# Antibody recognition of FliT

The target was the flagellar protein FliT from Amphritea.

Target sequence: MFEIIRQAFELTKQMLAAVEQNNWDEVQRLQLARQQLMQQSETLPAPTDKPTSERISQLVIAMQEMNTHIAPLLQQRRQALIKESLQNNKGRKMAKAYKTP

Starting antibody Fv, numbered sequentially along each chain: VH: QVQLQQSGAELVRPGTSVKVSCKASGYIFDEFSMEWIKQRPGQGLEWIGVIISGVPFKNYNEKFRVKATLTADKSSSTAYMQLSSLTSDDSAVYFCARGLYQYWGQGTLVTVSA VL: DIVMTQAAPSVPVTPGESVSISCRSSKSLVDSDGNTALFWFLQRPGQSPQVLIYRGSDRASGVPDRFSGSGSGTAFTLRISRVEAEDVGVYYCMQAREASFTFGSGTRLEIK

The two are predicted to dock like this:
């Protein structure tokens, strides 16, 4: 479990950098990769020792802190795509790809 | 707009169990933990524990490890806290809060009365 | 568990003046990355708590800059400049260095 959460943390760092650079194709790739890691973790046993649980908790806190910066920029991106799609029929197909899961 | 909507007040008898819900909206449920906080009337705050949706990871305040059970349903974006073997000491307002505490539920009053 | 101490149960203040609220921890709250794992909350009467400060000094979104946090590894201060009527409530510190996370007992801000 710890290793999967550590990898999700690393992907979140890369997402923050990609969002700041407006690299939206990379953001989408990273979101999917992180989602797949989190799905894998659902099949793993819970950690049994306190030191490992503390390390995971600290990684999750750090990931959440980065997500507070990522989430508003993703929301702004979604709104921009919806606005473009309302001005252009092609954009309706793209707006569906960015709707909530 | 992020919102956490908790279930309504509970009046229950000692020795029973109660389950409080916290429905999340306006964000991706798996990206944040859900935390639970107790506040007895006129008293301070106690941290109960944390659950992370989509990961089999929970962490509890040792004081509540037997008292509370945290669960989450990813498909409905809802977190739950079950309190068991209720006593008058469990009478309190219980809050859910999203990780980093920027968003809180409105609180659920649990009253344990004979 | 890390014990969080708020020695003053209440602090009176005159509107427009500044006030400081103190919090001490039984252990250092500095993590391996050098960050301070400390939160400050305000709970207004009849409301849910609201985060004001995280990491000891970082203001949460929407919190006015008249709120500032400072401190070292075991001693922390929340400063409120130009106190307004809406600042009335109970202020809590909380450590997130170790689960079980723990709150201070709270300090009530009272307008004279």
């Amino acid at each position: 479990m710890f290793e999967i959460i550590r990898q999700a943390f690393e992907l979140t760092k890369q997402m923050l950098a990609a969002v700041e650079q407006n690299n939206w194709d990379e953001v989408q790739r990273l979101q999917l990769a992180r989602q797949q890691l989190m799905q894998q973790s659902e099949t793993l046993p819970a950690p049994t020792d306190k030191p490992t649980s503390e390390r995971i908790s600290q990684l999750v806190i750090a990931m959440q802190e980065m997500n507070t910066h990522i989430a508003p920029l993703l929301q702004q991106r979604r709104q921009a795509l919806i606005k473009e799609s309302l001005q252009n029929n092609k954009g309706r197909k793209m707006a569906k790809a960015y709707k909530t899961p | 707009q992020v919102q956490l909507q908790q279930s309504g007040a509970e009046l229950v008898r000692p020795g029973t169990s109660v389950k409080v819900s916290c429905k999340a909206s306006g964000y991706i449920f798996d990206e944040f933990s859900m935390e639970w906080i107790k506040q007895r009337p006129g008293q301070g705050l106690e941290w109960i524990g944390v659950i992370i949706s989509g990961v089999p990871f929970k962490n509890y305040n040792e004081k509540f490890r037997v008292k509370a059970t945290l669960t989450a349903d990813k498909s409905s974006s809802t977190a739950y806290m079950q309190l068991s073997s209720l006593t008058s000491d469990d009478s309190a307002v219980y809050f859910c809060a999203r990780g980093l505490y920027q968003y809180w539920g409105q609180g659920t009053l649990v009253t344990v009365s004979a | 568990d890390i014990v969080m101490t708020q020695a003053a149960p209440s602090v009176p203040v005159t509107p427009g003046e500044s006030v400081s609220i103190s919090c001490r921890s039984s252990k250092s709250l500095v993590d391996s990355d050098g960050n301070t794992a400390l939160f400050w909350f305000l709970q207004r009467p009849g409301q849910s708590p609201q985060v004001l400060i995280y990491r000891g000094s970082d203001r949460a979104s929407g919190v006015p800059d008249r709120f500032s946090g400072s401190g070292s590894g075991t001693a922390f201060t929340l400063r409120i400049s130009r106190v307004e009527a809406e600042d009335v409530g109970v202020y809590y510190c909380m450590q997130a260095r170790e689960a079980s996370f723990t709150f201070g007992s709270g300090t009530r801000l009272e307008i004279k």

All structures and binding effects described here were computed, and none was tested experimentally.

## Candidate 1

Heavy-chain Ser33Thr + Gly54Phe came with light-chain Ala37Gln. Ser33 had hydrogen-bonded to FliT Gln64 and the Gly54 backbone to FliT Ser41, while Ala37 had no steady contact.

Predicted binding was stronger, and all three substitutions entered the running best. Thr33 kept its hydrogen bonds and also packed against Gln64, Phe54 met FliT Met38, and Gln37 grazed FliT Ile61. Added nonpolar contact may have helped, though no single substitution could be credited.

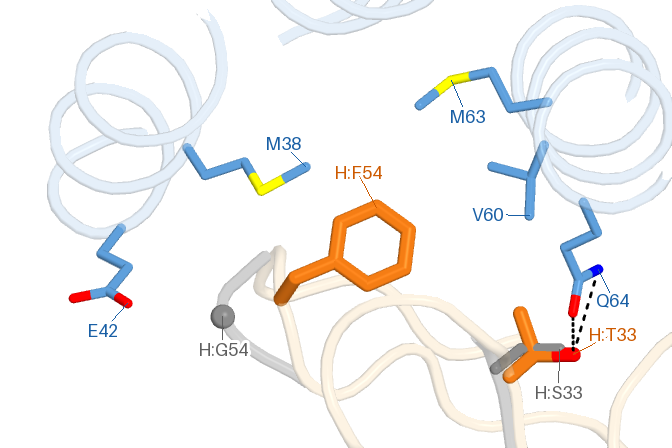
Heavy-chain Gly54Phe + Ser33Thr near FliT Met38 and Gln64, with old side chains gray, new ones orange and target residues blue. The close-ups each come from a single predicted structure, whose polar contacts are dashed; only those that persist from model to model count as bonds in the text.

## Candidate 2

Heavy-chain Leu100Asn replaced a CDR-H3 leucine lying against FliT Gln64 and Glu65.

Predicted affinity fell sharply, and no reliable binding arrangement emerged. Even polar residues have nonpolar stems, which leucine probably covered better than a small amide could.

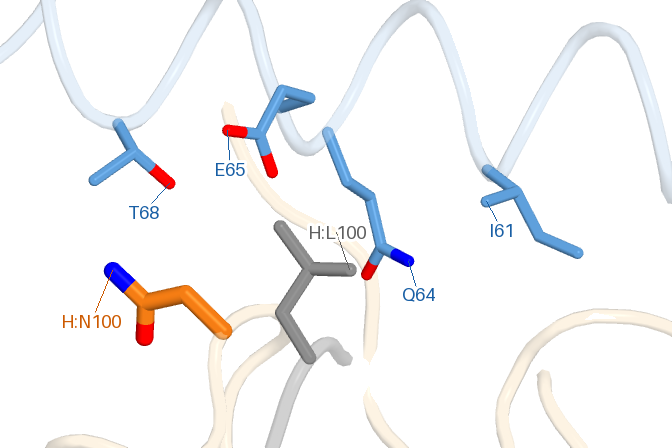
Heavy-chain Leu100Asn near FliT Gln64 and Glu65.

## Candidate 3

Heavy-chain Glu31Ile + Leu100Asp altered that leucine along with a glutamate that formed a salt bridge to FliT Arg34 and a backbone hydrogen bond to FliT Asn67.

Predicted binding was much weaker, and the antibody's placement was uncertain. Losing the salt bridge or bringing negative charge near Glu65 could each have contributed.

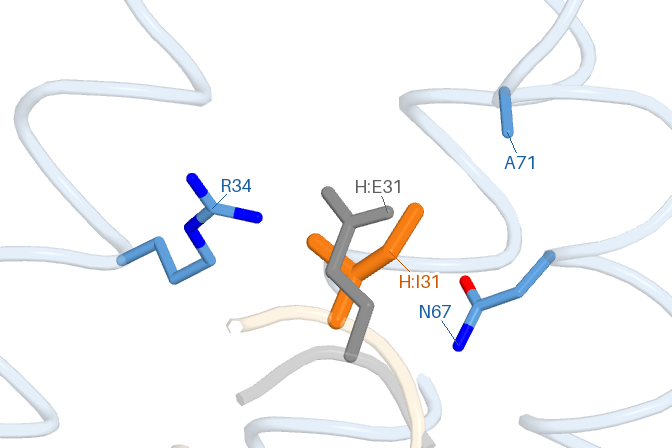
Heavy-chain Glu31Ile near FliT Arg34 and Asn67.

## Candidate 4

Heavy-chain Phe54Tyr + Phe57Val accompanied light-chain Ser32Ile. Phe54 had rested on FliT Met38 and Phe57 on FliT Pro47, Ser53 and Ile56; Ser32 had no regular partner.

This candidate was expected to be a weaker binder. Tyr54 still met Met38 and Ile32 found no partner, but Val57 only brushed Pro47. Lost packing at position 57 was a plausible cause.

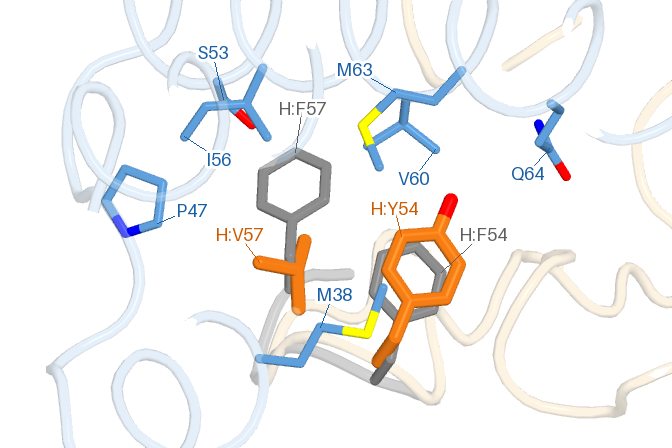
Heavy-chain Phe54Tyr + Phe57Val near FliT Met38, Pro47, Ser53 and Ile56.

## Candidate 5

Light-chain Asp31Gly removed a CDR-L1 side chain that just reached FliT Gln58.

Predicted affinity was essentially unchanged, and the running best stayed. Glycine made no lasting contact, suggesting that the aspartate had contributed little.

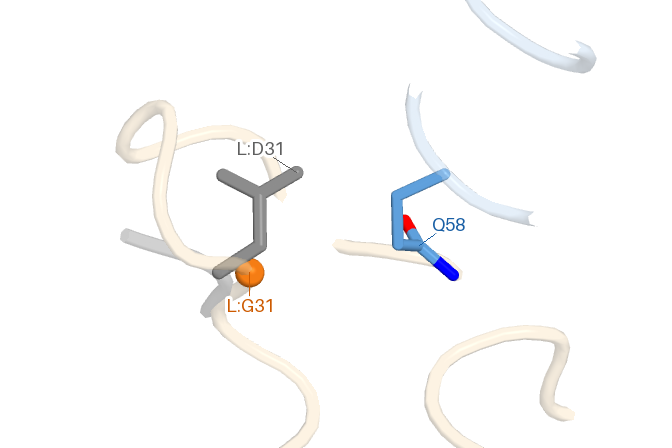
Light-chain Asp31Gly near FliT Gln58.

## Candidate 6

Heavy-chain Phe54Tyr + Asn59Tyr changed the ring on FliT Met38 and an asparagine hydrogen-bonded to FliT Ser57.

Predicted affinity was lower. The antibody shifted: Tyr54 hydrogen-bonded to FliT Gln64, heavy-chain Thr33 lost a hydrogen bond to that residue, and Tyr59 lay against FliT Ser53. The new contacts apparently did not repay those displaced.

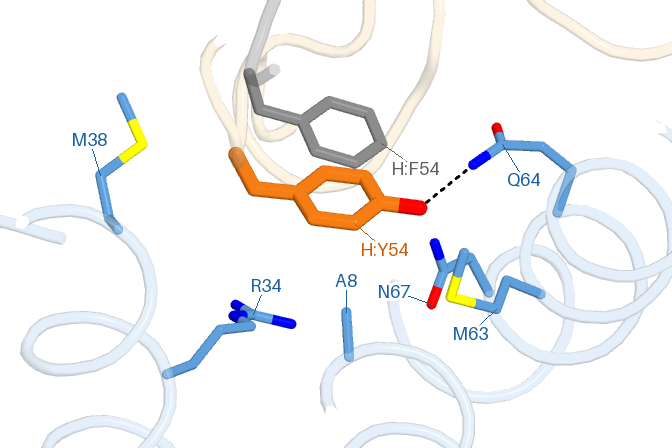
Heavy-chain Phe54Tyr near FliT Met38 and Gln64.

## Candidate 7

Heavy-chain Thr33Leu + Ile52Tyr enlarged two residues. Thr33 had packed against and hydrogen-bonded to FliT Gln64, and Ile52 had touched FliT Val60.

Predicted binding held about level, so neither substitution was kept. Leu33 added Val60 but retained only the backbone hydrogen bond to Gln64, while Tyr52 extended to FliT Met63. Extra packing may have offset the lost polar contact.

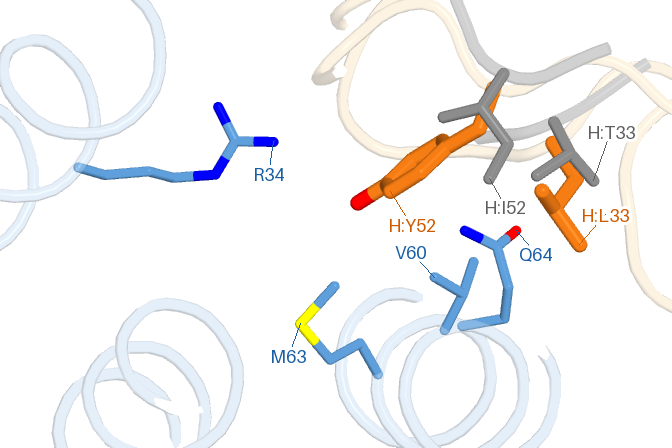
Heavy-chain Thr33Leu + Ile52Tyr near FliT Val60, Met63 and Gln64.

## Candidate 8

Heavy-chain Ile52Gly + Phe54Ser + Gly99Arg changed residues that touched FliT Val60, Met38 and, marginally, Gln64, respectively.

Predicted affinity fell, and the complex could not be modeled with confidence. Removing two hydrophobic side chains may have been costly, as may inserting a bulky arginine.

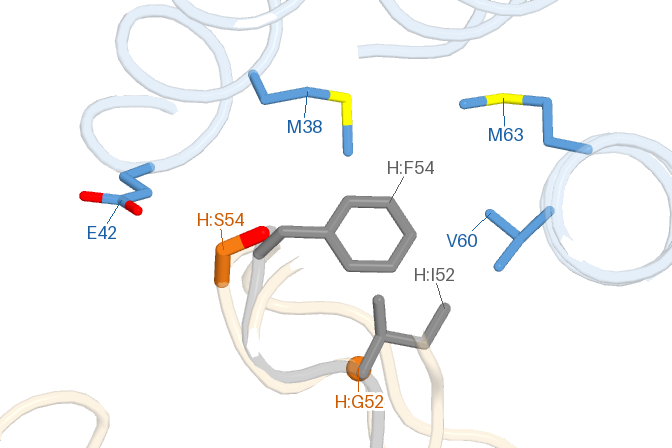
Heavy-chain Phe54Ser + Ile52Gly near FliT Met38 and Val60.

## Candidate 9

Heavy-chain Asn59Ser + light-chain Arg55Ala replaced two polar partners. Asn59 had hydrogen-bonded to FliT Ser57, and Arg55 had lain against FliT Glu65 in a salt bridge.

The candidate was expected to be a far weaker binder and had no dependable orientation. Losing the charge pair was a likely cause, although the substitutions were not separated.

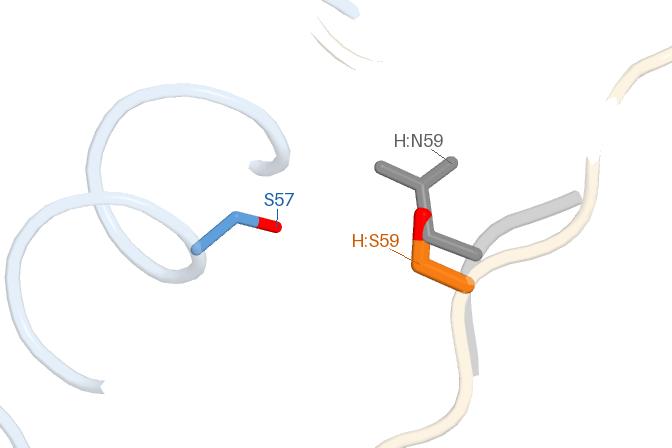
Heavy-chain Asn59Ser near FliT Ser57.

## Candidate 10

Heavy-chain Phe32His exchanged a CDR-H1 ring that covered FliT Gln64, Asn67 and Thr68.

Predicted affinity was much lower, and the binding geometry was unresolved. The more polar imidazole may have suited this helical surface poorly, but no contacts were available to confirm that.

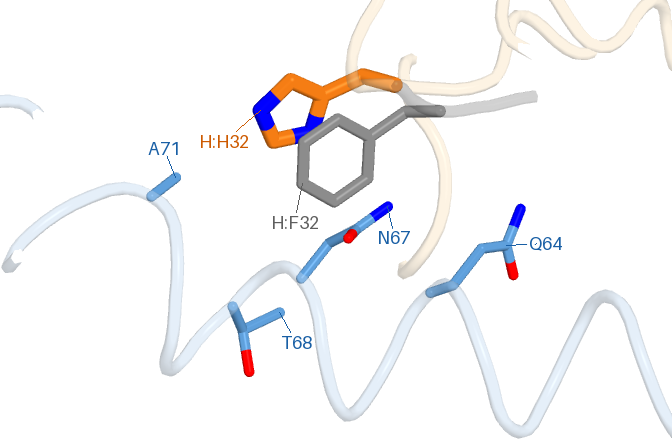
Heavy-chain Phe32His near FliT Gln64, Asn67 and Thr68.

## Candidate 11

Heavy-chain Phe32Ser + light-chain Phe101Tyr changed the same ring and a CDR-L3 phenylalanine that only skimmed FliT Ile61.

Predicted affinity rose, and the pair joined the running best. Ser32 scarcely reached Gln64, but Tyr101 packed against Ile61, and heavy-chain Phe29 gained FliT Met15, Asn67 and Ile70. These contacts may have compensated for the missing ring, so serine itself was not necessarily beneficial.

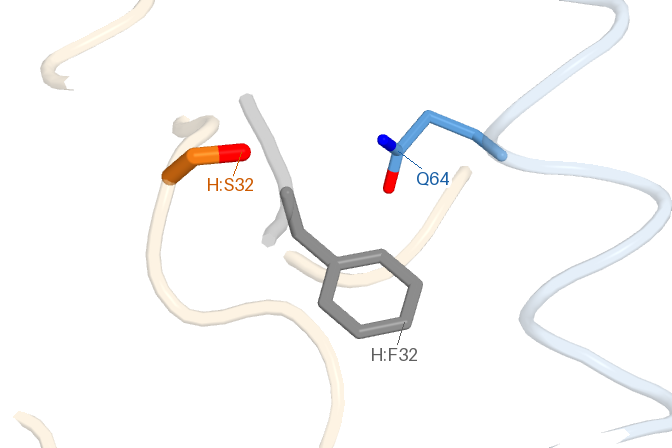
Heavy-chain Phe32Ser near FliT Gln64, with the old binder laid onto the new pose.

## Candidate 12

Heavy-chain Thr33Ala trimmed a residue that by then only packed against FliT Gln64.

Predicted binding barely changed, and threonine was retained. Alanine lightly touched FliT Val60 and Gln64, suggesting that this side chain mattered little here.

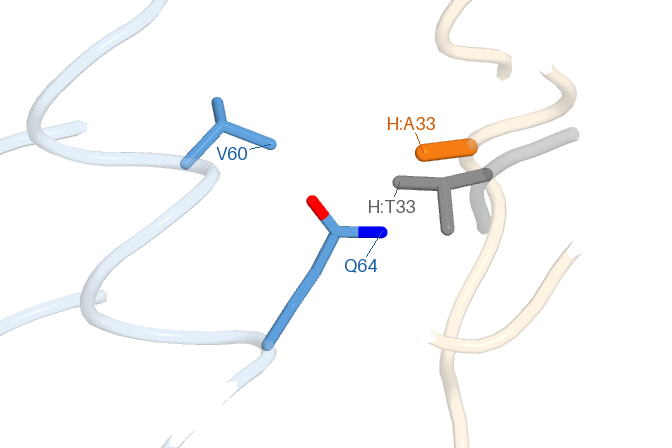
Heavy-chain Thr33Ala near FliT Val60 and Gln64.

## Candidate 13

Heavy-chain Ile52Phe replaced the CDR-H2 isoleucine on FliT Val60.

The result was expected to be a stronger binder and became the running best. Phe52 spanned FliT Ile5, Val60 and Met63, probably filling this hydrophobic patch more completely. Tyrosine had also reached Met63, without a net gain, but it carried a hydroxyl and came with another substitution.

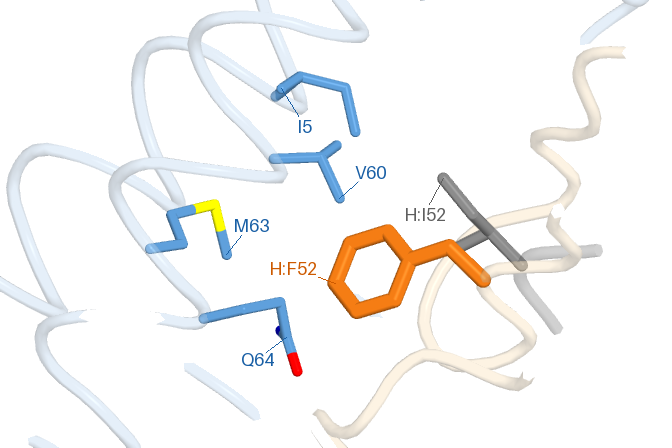
Heavy-chain Ile52Phe near FliT Ile5, Val60 and Met63.

## Candidate 14

Heavy-chain Phe57Met + Leu100Tyr altered two packing residues. Phe57 had contacted FliT Met1, Pro47, Ser53, Ile56 and Ser57, and Leu100 had contacted FliT Gln64 and Glu65.

Predicted binding was weaker. Met57 lost FliT Met1, while Tyr100 added FliT Ile61 and Thr68. The antibody moved, and heavy-chain Phe52 left FliT Ile5, so a broader footprint at position 100 may have come at the expense of fit elsewhere.

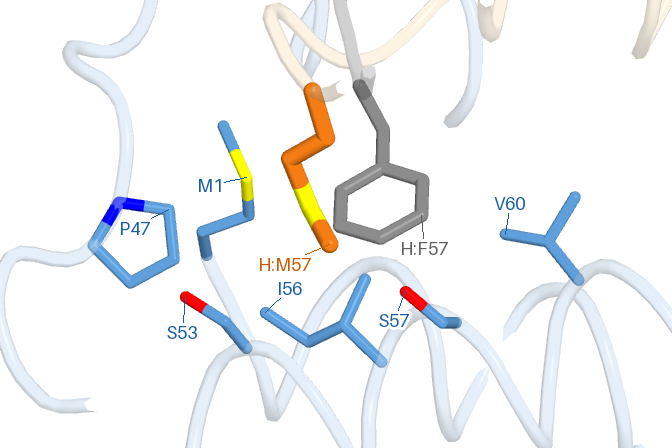
Heavy-chain Phe57Met near FliT Met1, Pro47, Ser53 and Ile56.

## Candidate 15

Heavy-chain Glu31Ile was tried alone. The glutamate had packed against FliT Arg34 in a salt bridge, and its backbone had hydrogen-bonded to FliT Gln64 and Asn67.

Predicted affinity fell steeply. Ile31 touched FliT Arg34, Met38 and Met63 but kept none of those polar bonds, and heavy-chain Thr33 lost its hold on Gln64. Hydrophobic contact apparently could not replace this polar network.

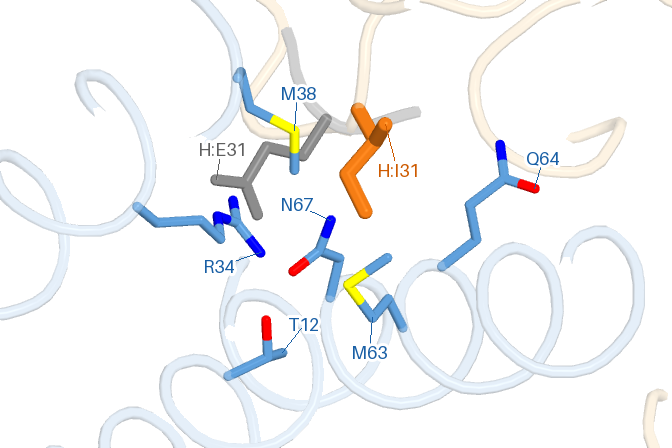
Heavy-chain Glu31Ile near FliT Arg34, Met38, Gln64 and Asn67.

## Candidate 16

Heavy-chain Ser32Phe restored the original residue where serine made only a glancing contact with FliT Gln64.

Predicted affinity was higher, and the running best took up the reversion. The ring again covered FliT Gln64, Asn67 and Thr68, and heavy-chain Thr33 regained a hydrogen bond to Gln64. Phenylalanine therefore seemed the better fit, hinting that the gain in candidate 11 had come from light-chain Tyr101.

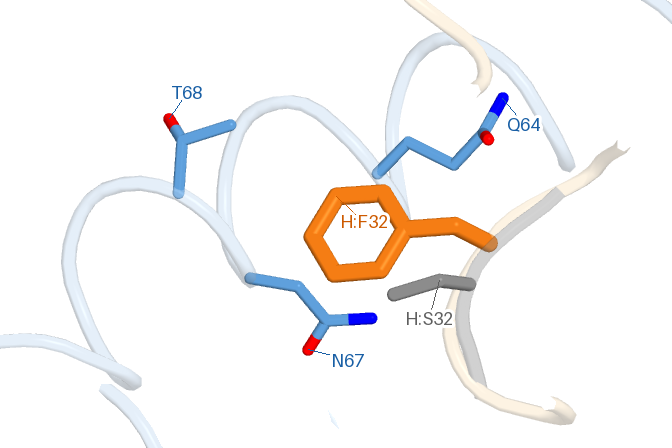
Heavy-chain Ser32Phe near FliT Gln64, Asn67 and Thr68.

## Candidate 17

Heavy-chain Phe54Glu replaced a ring that now sat among FliT Ala8, Arg34, Leu37 and Met38, with a backbone hydrogen bond to FliT Ser41.

Predicted binding was weaker. Glu54 still touched Met38 and formed a salt bridge to Arg34, but heavy-chain Asp30 lost its own bridge to that arginine. The substitution apparently gave up hydrophobic packing merely to exchange one charge pair for another.

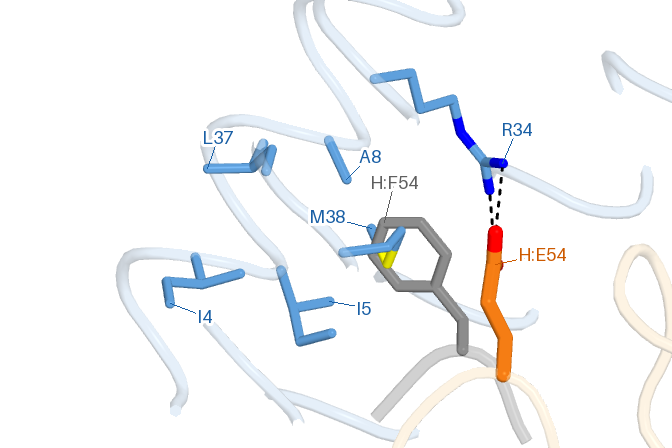
Heavy-chain Phe54Glu near FliT Ala8, Arg34, Leu37 and Met38.

## What FliT asks of a binder

Candidate 16 was the best overall, with a confidently modeled interface and far stronger predicted binding than the starting antibody. It carried heavy-chain Ser33Thr + Ile52Phe + Gly54Phe and light-chain Ala37Gln + Phe101Tyr.

Final sequence: VH: QVQLQQSGAELVRPGTSVKVSCKASGYIFDEFTMEWIKQRPGQGLEWIGVIFSFVPFKNYNEKFRVKATLTADKSSSTAYMQLSSLTSDDSAVYFCARGLYQYWGQGTLVTVSA VL: DIVMTQAAPSVPVTPGESVSISCRSSKSLVDSDGNTQLFWFLQRPGQSPQVLIYRGSDRASGVPDRFSGSGSGTAFTLRISRVEAEDVGVYYCMQAREASYTFGSGTRLEIK

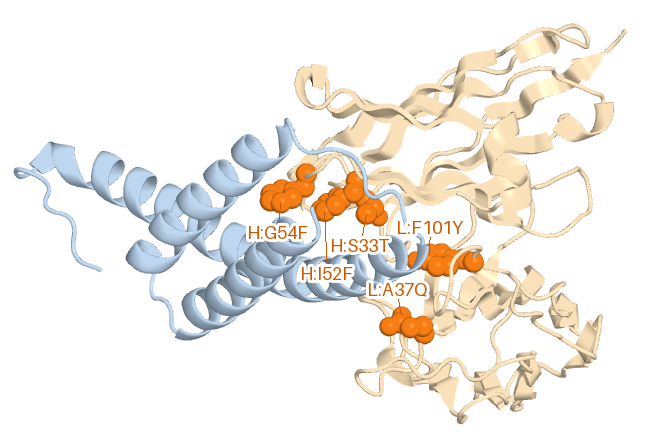
The whole final complex, with FliT pale blue, the antibody pale orange and side chains that differ from the start as orange spheres.

The predictions favored phenylalanines in CDR-H2: heavy-chain Phe52 on FliT Ile5 and Val60, Phe54 on FliT Ala8, Leu37 and Met38, and Phe57 on FliT Met1, Pro47 and Ile56. Along the helix from FliT Gln64 to Thr68, they favored heavy-chain Phe32 and a medium-sized nonpolar residue, leucine, at heavy-chain position 100.

Complementary charges flanked this packing. Acidic heavy-chain Asp30 paired with FliT Arg34, and basic light-chain Arg55 with FliT Glu65. Heavy-chain Glu31 was strongly preferred to isoleucine, although its final contact was only a backbone hydrogen bond to FliT Asn67. The CDR-L3 backbone added hydrogen bonds to FliT Glu54 and Gln58. Heavy-chain position 33 and light-chain position 31 appeared tolerant.

The predictions argued against histidine at heavy-chain position 32, glutamate at 54 and asparagine at 100. Less certainly, because other substitutions came with them, they also disfavored tyrosine at heavy-chain 54 or 100, smaller side chains at 52 or 57, and removal of light-chain Arg55.